# An antibody Fv against 3-dehydroquinate dehydratase

One glutamine, on a helix near the C-terminus of 3-dehydroquinate dehydratase from Myxococcales bacterium, is cradled by both chains of the starting antibody Fv. The site around it spans two helices, mixing hydrophobic and charged side chains. Nothing here was made or tested, so all structures and binding effects are predictions.

Target: MKIAVLNGPNLNLLGQREPELYGTTTLVDIEQQMQTLAEALRVELTFGQYNGEGELVTALQAADRVDGVILNAAAYTHTSIALRDAVLAIRPPVWGVHLTDPSTREDFRRIDYLADVVFNQTVGRGPEGYLVALQSLIQTLRTEG

Starting Fv: VH: EVQLVESGGGLIQPGGSLRLSCAASGLTEDDYMMHWVRQAPGKGLEWVSVLINLTFPFYADSVKGRFTISRNNSKNTLYLQMNSLRAEDTAIYYCARQEDFTIRSWGQGTLVTVSS VL: DIQMTQSPSSVSASVGDRVTITCRASQGIDKQLAWYQQKPGKAPQLLIYAASTLQSGVPPRFSGSGSGTDFTLTITSLQPEDFASYYCQQYESPMQLTFGGGTKVEIK

A model of the two together, with the target as the first chain:
Amino acid sequence: MKIAVLNGPNLNLLGQREPELYGTTTLVDIEQQMQTLAEALRVELTFGQYNGEGELVTALQAADRVDGVILNAAAYTHTSIALRDAVLAIRPPVWGVHLTDPSTREDFRRIDYLADVVFNQTVGRGPEGYLVALQSLIQTLRTEG
Amino acid sequence: EVQLVESGGGLIQPGGSLRLSCAASGLTEDDYMMHWVRQAPGKGLEWVSVLINLTFPFYADSVKGRFTISRNNSKNTLYLQMNSLRAEDTAIYYCARQEDFTIRSWGQGTLVTVSS
Amino acid sequence: DIQMTQSPSSVSASVGDRVTITCRASQGIDKQLAWYQQKPGKAPQLLIYAASTLQSGVPPRFSGSGSGTDFTLTITSLQPEDFASYYCQQYESPMQLTFGGGTKVEIK
């Protein structure tokens, strides 16, 4: 079983900026925790982080070959019809991740172009949300296959 | 056929320490997820800890900082080091093996009694 | 932590009766819920995982349902060997597991 973990803009700065909001956990720390859990569950992971919308669209298209996708689209959640269309174009289920709850943030974050096209999402759990999403997606793939 | 046998339970005074062992047989390389679960007399089940692989432990808040889960190098023995024991730690302690997402194998438990 | 509220705490029933046990999570857990059976003096055994999937070897009189916060275990025709305590357990996070308080099923 192969799952692609795709991260959108600025997530490479996690652990460095606004530690009161996002904590001190880095993207590398998250990837290491996910890799440990995936090994225990006999799942292969690939990781990618992209600041460009087009790069993230292309990464989603390439993930059509994997069994499932975990996507934290970051700011593009609120702006990108292109990512929405990419999610609709690929066959694997896409599980969305949001580190914080957008409803408690700026008004312009209320728009979510991905919410109704992703298979499911994990919201407001911080870095732990990636582990929650990974376990939930693996279970979905194994019980619905 | 996975078999789990706990040992090391007994009577201990509050503030004391005790180390539980779980001897495991019939394990495969995919047995990376081992748990401790306890049950106070006449009460329900309470999750205590998990060890994912050899290096990635998680703990219930009630035991965090006092208990340490580990395995030996051959992966056939799981340990629970219990320090600063309290009366509320009195329970039967089960060693448990997770397969996929749920606990599929349990030992018969070892009784820990914390009393003055 | 996700709290699991299980009800009833006990039920008395006759052989052949339908028994329903409910479990409520303090927050959404999708289908990340298991049910365990524990017979007196024995360790627990898995009955159901993913809210509704029967473990291999579990009789078809057992069924599970629910998603999100509200879950149900049903025994459609109670048998003498079904005397036990039943526990729900959430596994939404691999970092923290929580059991319900349990339901003791007793024969009249």

Numbering is sequential along each chain, and residues without a heavy-chain or light-chain label belong to the target. The glutamine is Gln139. Heavy-chain Phe101 lies against it and against Leu41, Gln135, Ile138 and Arg142, while light-chain Lys31, Gln32 and Tyr91 hydrogen-bond to it. Each round mutates the template, the best design so far.

## The CDR3 loops and their neighbors

Round 1 makes heavy-chain Asn53Ser + Asp100Val. Asn53 grazes Glu39, and Asp100 forms a salt bridge with Arg142. Predicted affinity decreases sharply, and the variant cannot be placed reliably. Valine cannot pair with arginine, a plausible cause, though the serine may contribute.

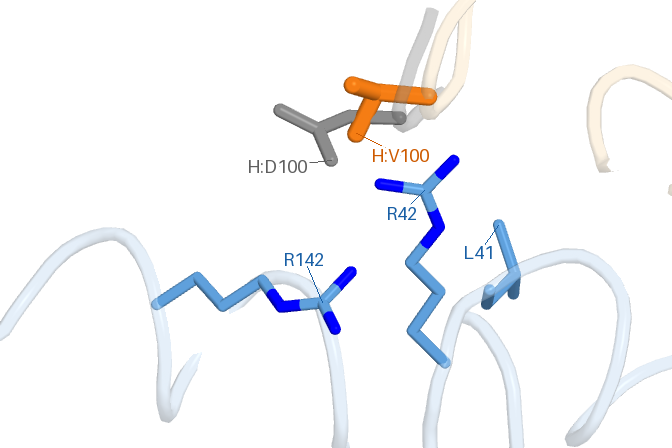
Heavy-chain Asp100Val near Leu41, Arg42 and Arg142, with the old side chain gray, the new one orange and target residues blue. In every panel, a dashed line is a polar contact in that particular model; the text follows the consensus of the predictions, so the two can differ.

Round 2 tries light-chain Gln27Glu + Pro94Glu. Gln27 only brushes Arg125, whereas Pro94 nestles against Leu37, Leu131 and Gln135. The pair is computed to be highly unfavorable, and no dependable complex emerges. Burying a carboxylate between two leucines is probably costly.

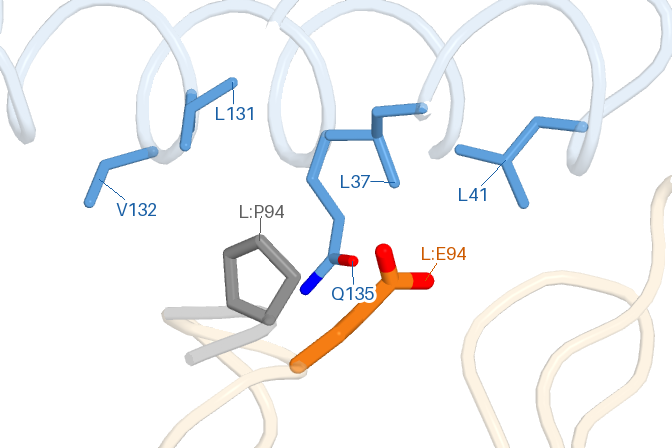
Light-chain Pro94Glu, overlaid on the template's pose, with Leu37, Leu131 and Gln135.

## The rim of the site

In round 3, heavy-chain Phe56Asp + light-chain Asp30Asn replaces a ring resting on Gln33 and Thr36 and an acid at the fringe of Trp95 and Asn120. The variant is predicted to bind more tightly and becomes the template. Heavy-chain Asp56 keeps the Thr36 contact, while light-chain Asn30 settles against Trp95 and hydrogen-bonds to Asn120. An amide may suit that spot better than a charge, although either mutation could carry the gain.

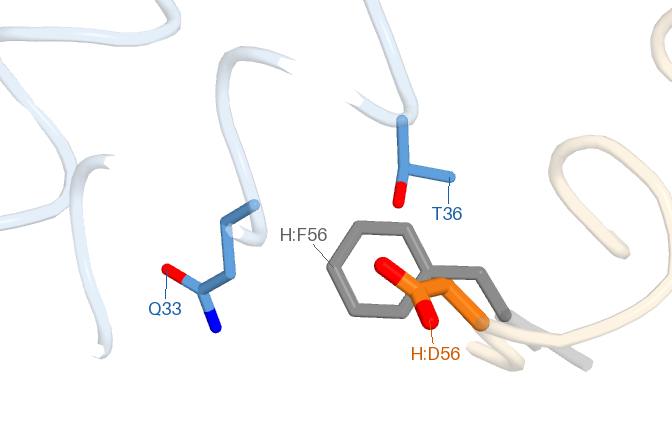
Heavy-chain Phe56Asp beside Gln33 and Thr36.

Round 4 introduces heavy-chain Thr55Lys + light-chain Thr53Lys. The first threonine skims Thr36, and the second has no lasting target contact. The modelled interaction gets stronger, and both lysines are carried forward. Heavy-chain Lys55 lies along Thr36 and forms a salt bridge with Glu39, while light-chain Lys53 just reaches Thr143. Heavy-chain Ile52 and Asn53 also gain contact with Leu37 and Ala40, respectively. The new charge pair likely helps draw this loop onto the helix.

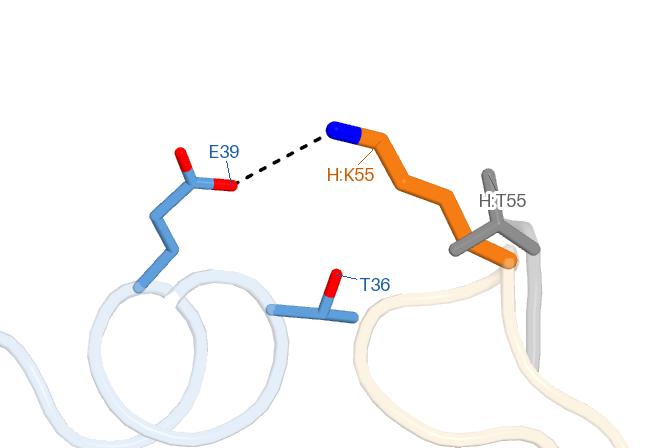
Heavy-chain Thr55Lys with Thr36 and Glu39.

## The heavy-chain loops around Glu39 and Arg42

Round 5 combines heavy-chain Asp31Met + Asp100Val. Asp31 has a backbone hydrogen bond to Arg42, and Asp100 pairs with Arg142. The calculation strongly disfavors the variant and finds no trustworthy pose. Val100 is shared with round 1, which points toward the missing salt bridge without isolating it.

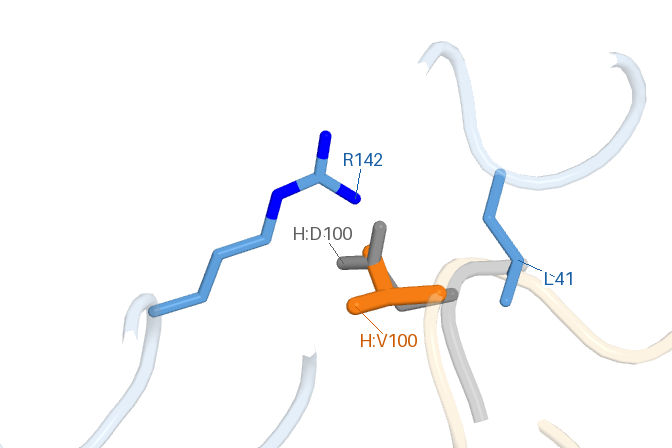
Heavy-chain Asp100Val near Leu41 and Arg142.

Round 6 tests heavy-chain Asp31Glu + Asn53Val. Asp31 has its bond to Arg42, while Asn53 now touches Thr36 and Ala40 and hydrogen-bonds to Glu39. Predicted affinity decreases steeply. Glu31 loses hold of the target, and Val53 retains only Thr36. Heavy-chain Asp56 gains a hydrogen bond to Thr36, but the heavy-chain Lys55 salt bridge disappears. Valine cannot donate a side-chain hydrogen bond, so the loop may lose its footing on Glu39.

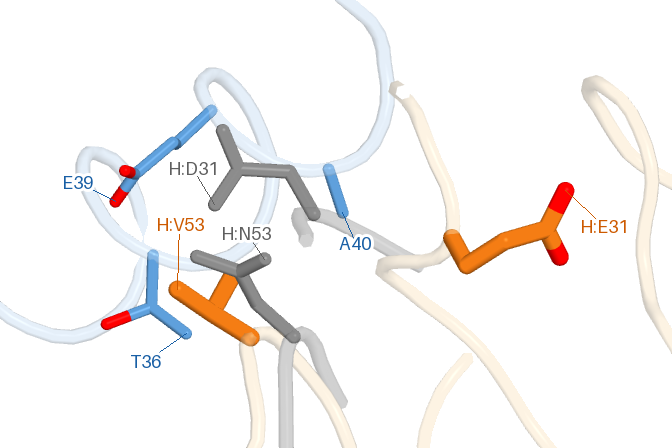
Heavy-chain Asn53Val + Asp31Glu with Thr36, Glu39 and Ala40.

## Light-chain CDR3, from Arg125 to Leu37

Round 7 brings heavy-chain Asp56Ser + light-chain Glu92Val. Asp56 rests on Thr36, and Glu92 lies against Val132 while forming a salt bridge with Arg125. This variant is predicted to bind more weakly. Both new side chains make only glancing contacts. Light-chain Gln27 and the backbone of light-chain Gly28 pick up hydrogen bonds to Arg125, perhaps partly replacing the charge pair.

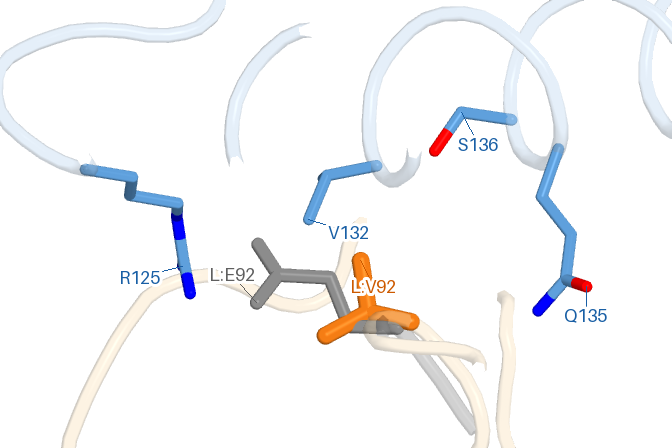
Light-chain Glu92Val among Arg125, Val132, Gln135 and Ser136.

Round 8 makes light-chain Tyr49Leu + Pro94His. Framework Tyr49 grazes Thr143, and Pro94 sits against Leu37, Leu131 and Gln135. The modelled interaction gets much weaker. Leu49 has no steady contact, and His94 keeps only Leu37, which heavy-chain Met33 and Ile52 both let go. The larger, polar ring probably fits poorly and displaces its neighbors.

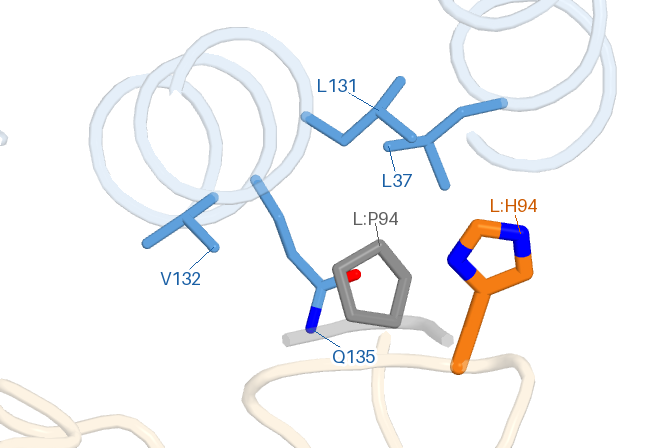
Light-chain Pro94His with Leu37, Leu131, Val132 and Gln135.

In round 9, heavy-chain Asp56Pro + light-chain Glu92Val again alters the residues that meet Thr36 and, on the light-chain side, Arg125 and Val132. The combination is computed to be very unfavorable. Val92 makes only faint contacts, Pro56 leaves the target, and heavy-chain Asn53 loses its bond to Glu39. Only position 56 differs from round 7, so proline accounts for the extra penalty, perhaps by distorting the loop.

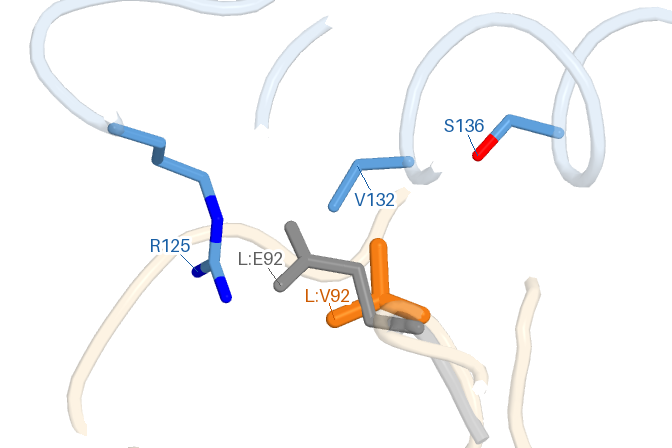
Light-chain Glu92Val beside Arg125, Val132 and Ser136.

Round 10 pairs heavy-chain Phe58Tyr + light-chain Pro94Asn. Phe58 brushes Gln33, while Pro94 covers Leu37, Leu131 and Gln135. Binding is predicted to be far weaker. Tyr58 stays peripheral, and Asn94 hydrogen-bonds to Gln135 but gives up both leucines. Heavy-chain Asp100 and Phe101 also lose Arg142. New hydrogen bonds seem a poor exchange for hydrophobic packing here.

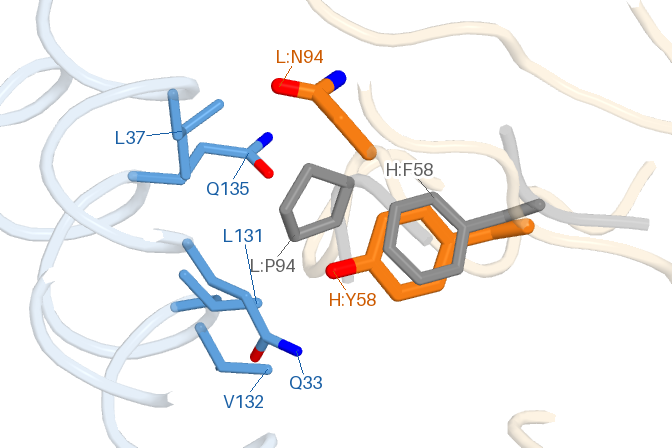
Light-chain Pro94Asn + heavy-chain Phe58Tyr with Gln33, Leu37, Leu131 and Gln135.

Round 11 tries heavy-chain Asp56Ala + light-chain Glu92Trp, where Asp56 touches Thr36 and Glu92 engages Arg125 and Val132. Predicted affinity decreases. Ala56 hardly reaches Thr36. Trp92 lies against Thr122 and Val132, but the salt bridge is gone, as is the bond from light-chain Asn30 to Asn120. Added bulk apparently does not make up for these losses.

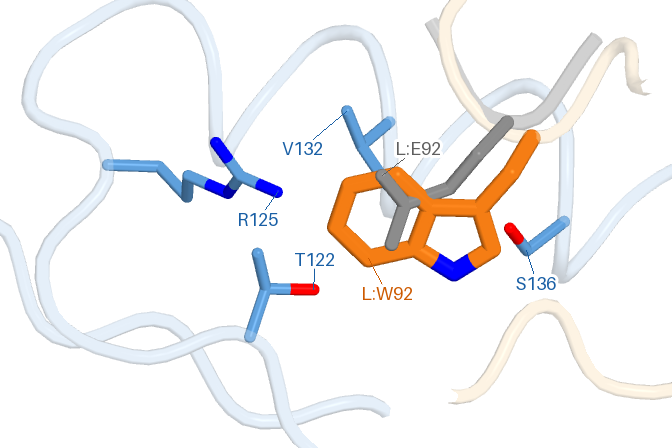
Light-chain Glu92Trp with Thr122, Arg125, Val132 and Ser136.

## Around Glu128 and the two CDR3 acids

Round 12 introduces heavy-chain Leu54Asp + light-chain Met95Thr. Leu54 has no stable target contact, and Met95 leans on Glu128 and Leu131. The calculation favors the pair, which joins the template. Heavy-chain Asp54 stays clear of the target, light-chain Thr95 only skims the methionine's partners, and a salt bridge from light-chain Lys31 to Glu144 is lost. The contacts do not explain the gain.

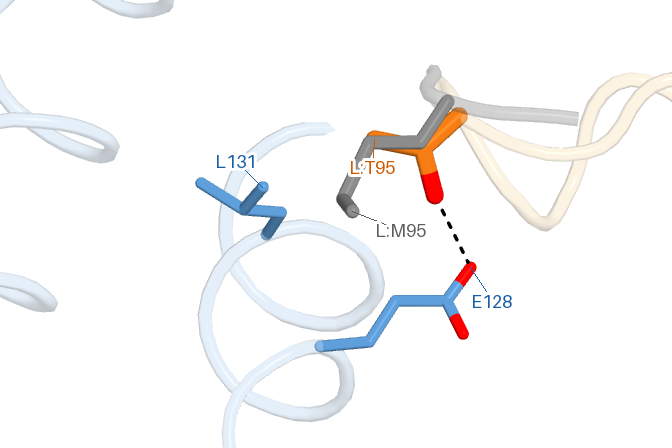
Light-chain Met95Thr next to Glu128 and Leu131.

Round 13 tests heavy-chain Asp100Leu + light-chain Ser93Glu. Asp100 now bridges both Arg42 and Arg142, and Ser93 hydrogen-bonds to Glu128. The modelled interaction weakens greatly. Leu100 merely grazes Leu41 and Arg142, while Glu93 puts its negative charge close to Glu128. Lost attraction and new repulsion probably both contribute.

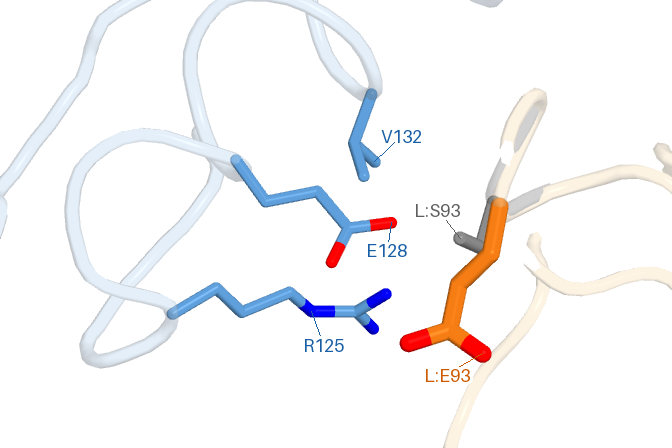
Light-chain Ser93Glu with Arg125, Glu128 and Val132.

Round 14 combines heavy-chain Phe58Leu + light-chain Glu92Lys. Phe58 lightly touches Gln33 and Leu131, and Glu92 holds Arg125 and Val132. The variant is heavily disfavored by the calculation, with no reliable binding geometry. Lysine would face Arg125 with a like charge, making it the likelier cause.

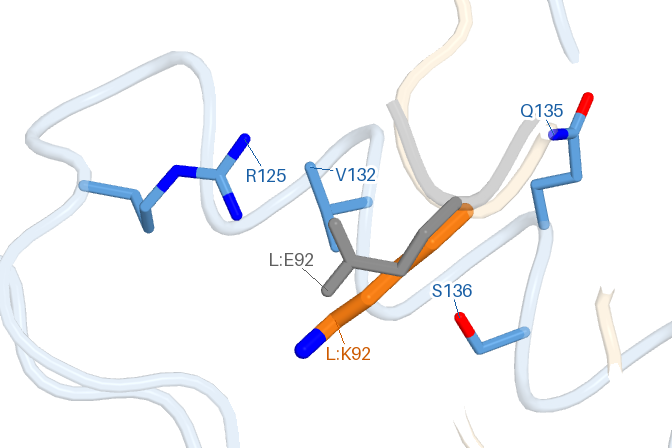
Light-chain Glu92Lys, overlaid on the template's pose, with Arg125, Val132, Gln135 and Ser136.

## Gln139 and the edges of the footprint

Round 15 makes light-chain Lys53Asn + Tyr91Leu. Lys53 rests on Thr143. Tyr91 lies against Gln139 and hydrogen-bonds to it, and its backbone bonds to Gln135. Predicted affinity is about unchanged, so the template stays. Asn53 loses contact, Leu91 keeps only the backbone bond, and heavy-chain Met33 gains Leu41. That backbone bond, which needs no particular side chain, may be what matters at light-chain 91.

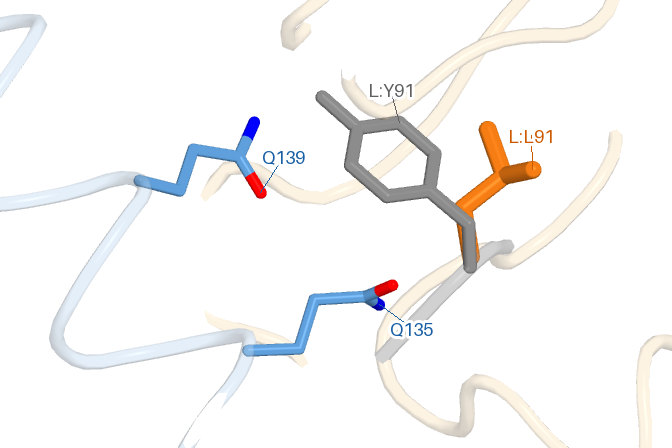
Light-chain Tyr91Leu beside Gln135 and Gln139.

In round 16, heavy-chain Phe58Gly + light-chain Ala50Gly removes side chains that skim Gln33 and Leu131, and Gln139 and Thr143, respectively. The pair is computed to be roughly neutral and is not kept. Gly58 has no steady contact, Gly50 still brushes Gln139, and light-chain Asn30 loses its bond to Asn120. The heavy-chain ring looks dispensable, which supports attributing rounds 10 and 14 mainly to their light-chain mutations.

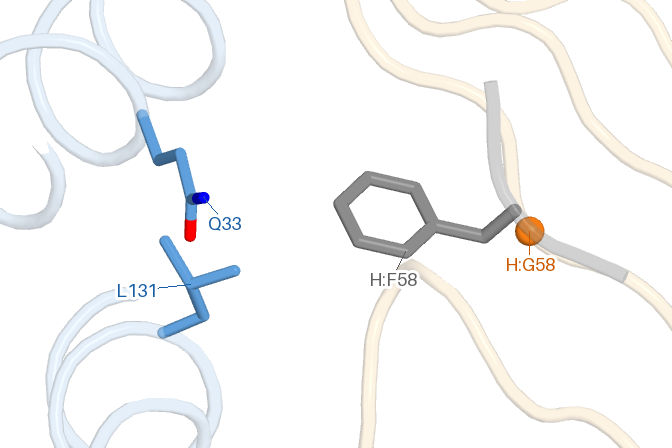
Heavy-chain Phe58Gly near Gln33 and Leu131.

Round 17 tries heavy-chain Tyr32Trp + light-chain Asn30Lys. Tyr32 has no persistent contact in this template, and Asn30 hydrogen-bonds to Asn120. The modelled interaction stays much the same, and the template is retained. Heavy-chain Trp32 also remains off the target. Light-chain Lys30 lies along Trp95 and Asn120 and bonds to the Gln121 backbone, seemingly an even trade.

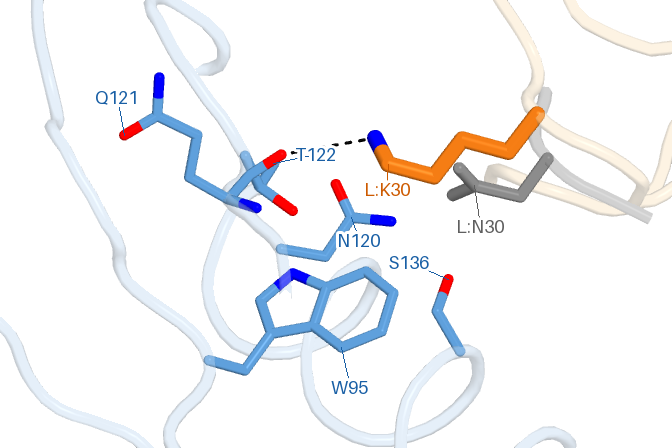
Light-chain Asn30Lys with Trp95, Asn120 and Gln121.

## What the target wants

The best design is the round 12 template, predicted to bind far more tightly than the start, with a confidently modelled interface. It carries heavy-chain Leu54Asp + Thr55Lys + Phe56Asp and light-chain Asp30Asn + Thr53Lys + Met95Thr.

Final Fv: VH: EVQLVESGGGLIQPGGSLRLSCAASGLTEDDYMMHWVRQAPGKGLEWVSVLINDKDPFYADSVKGRFTISRNNSKNTLYLQMNSLRAEDTAIYYCARQEDFTIRSWGQGTLVTVSS VL: DIQMTQSPSSVSASVGDRVTITCRASQGINKQLAWYQQKPGKAPQLLIYAASKLQSGVPPRFSGSGSGTDFTLTITSLQPEDFASYYCQQYESPTQLTFGGGTKVEIK

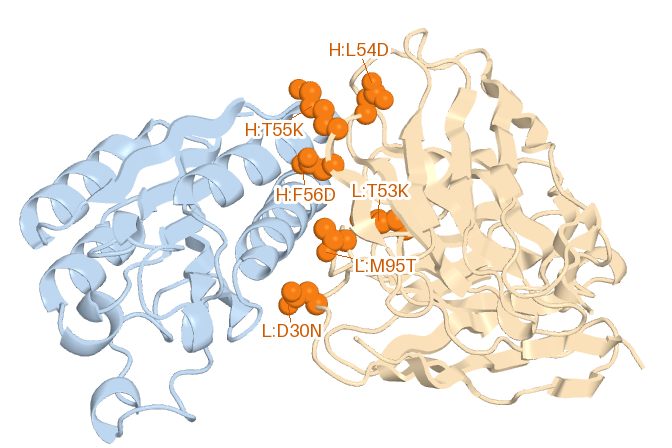
The whole final complex, with the target pale blue, the binder pale orange and side chains that differ from the start as orange spheres.

Because mutations came in pairs, single-position preferences are inferences. The predictions favor a hydrophobic center ringed by matched charges. Compact light-chain Pro94 suits the patch at Leu37 and Leu131, and every polar replacement tried comes with a large predicted loss. Heavy-chain Phe101 covers Leu41 and Ile138, though it was never varied.

Around that center, the predictions favor acids at heavy-chain 100, facing Arg42 and Arg142, and at light-chain 92, facing Arg125. Glu39 is well served by heavy-chain Asn53 and Lys55, and Glu128 by a small hydrogen-bonding residue such as light-chain Ser93. The favored designs also keep aspartate at heavy-chain 31 and 56. Asparagine or lysine fits light-chain 30, and there appears to be latitude at heavy-chain 32 and 58 and light-chain 50, 53 and 91.

The calculations argue against hydrophobic replacements for either CDR3 acid, like charges beside Arg125 or Glu128, and proline at heavy-chain 56.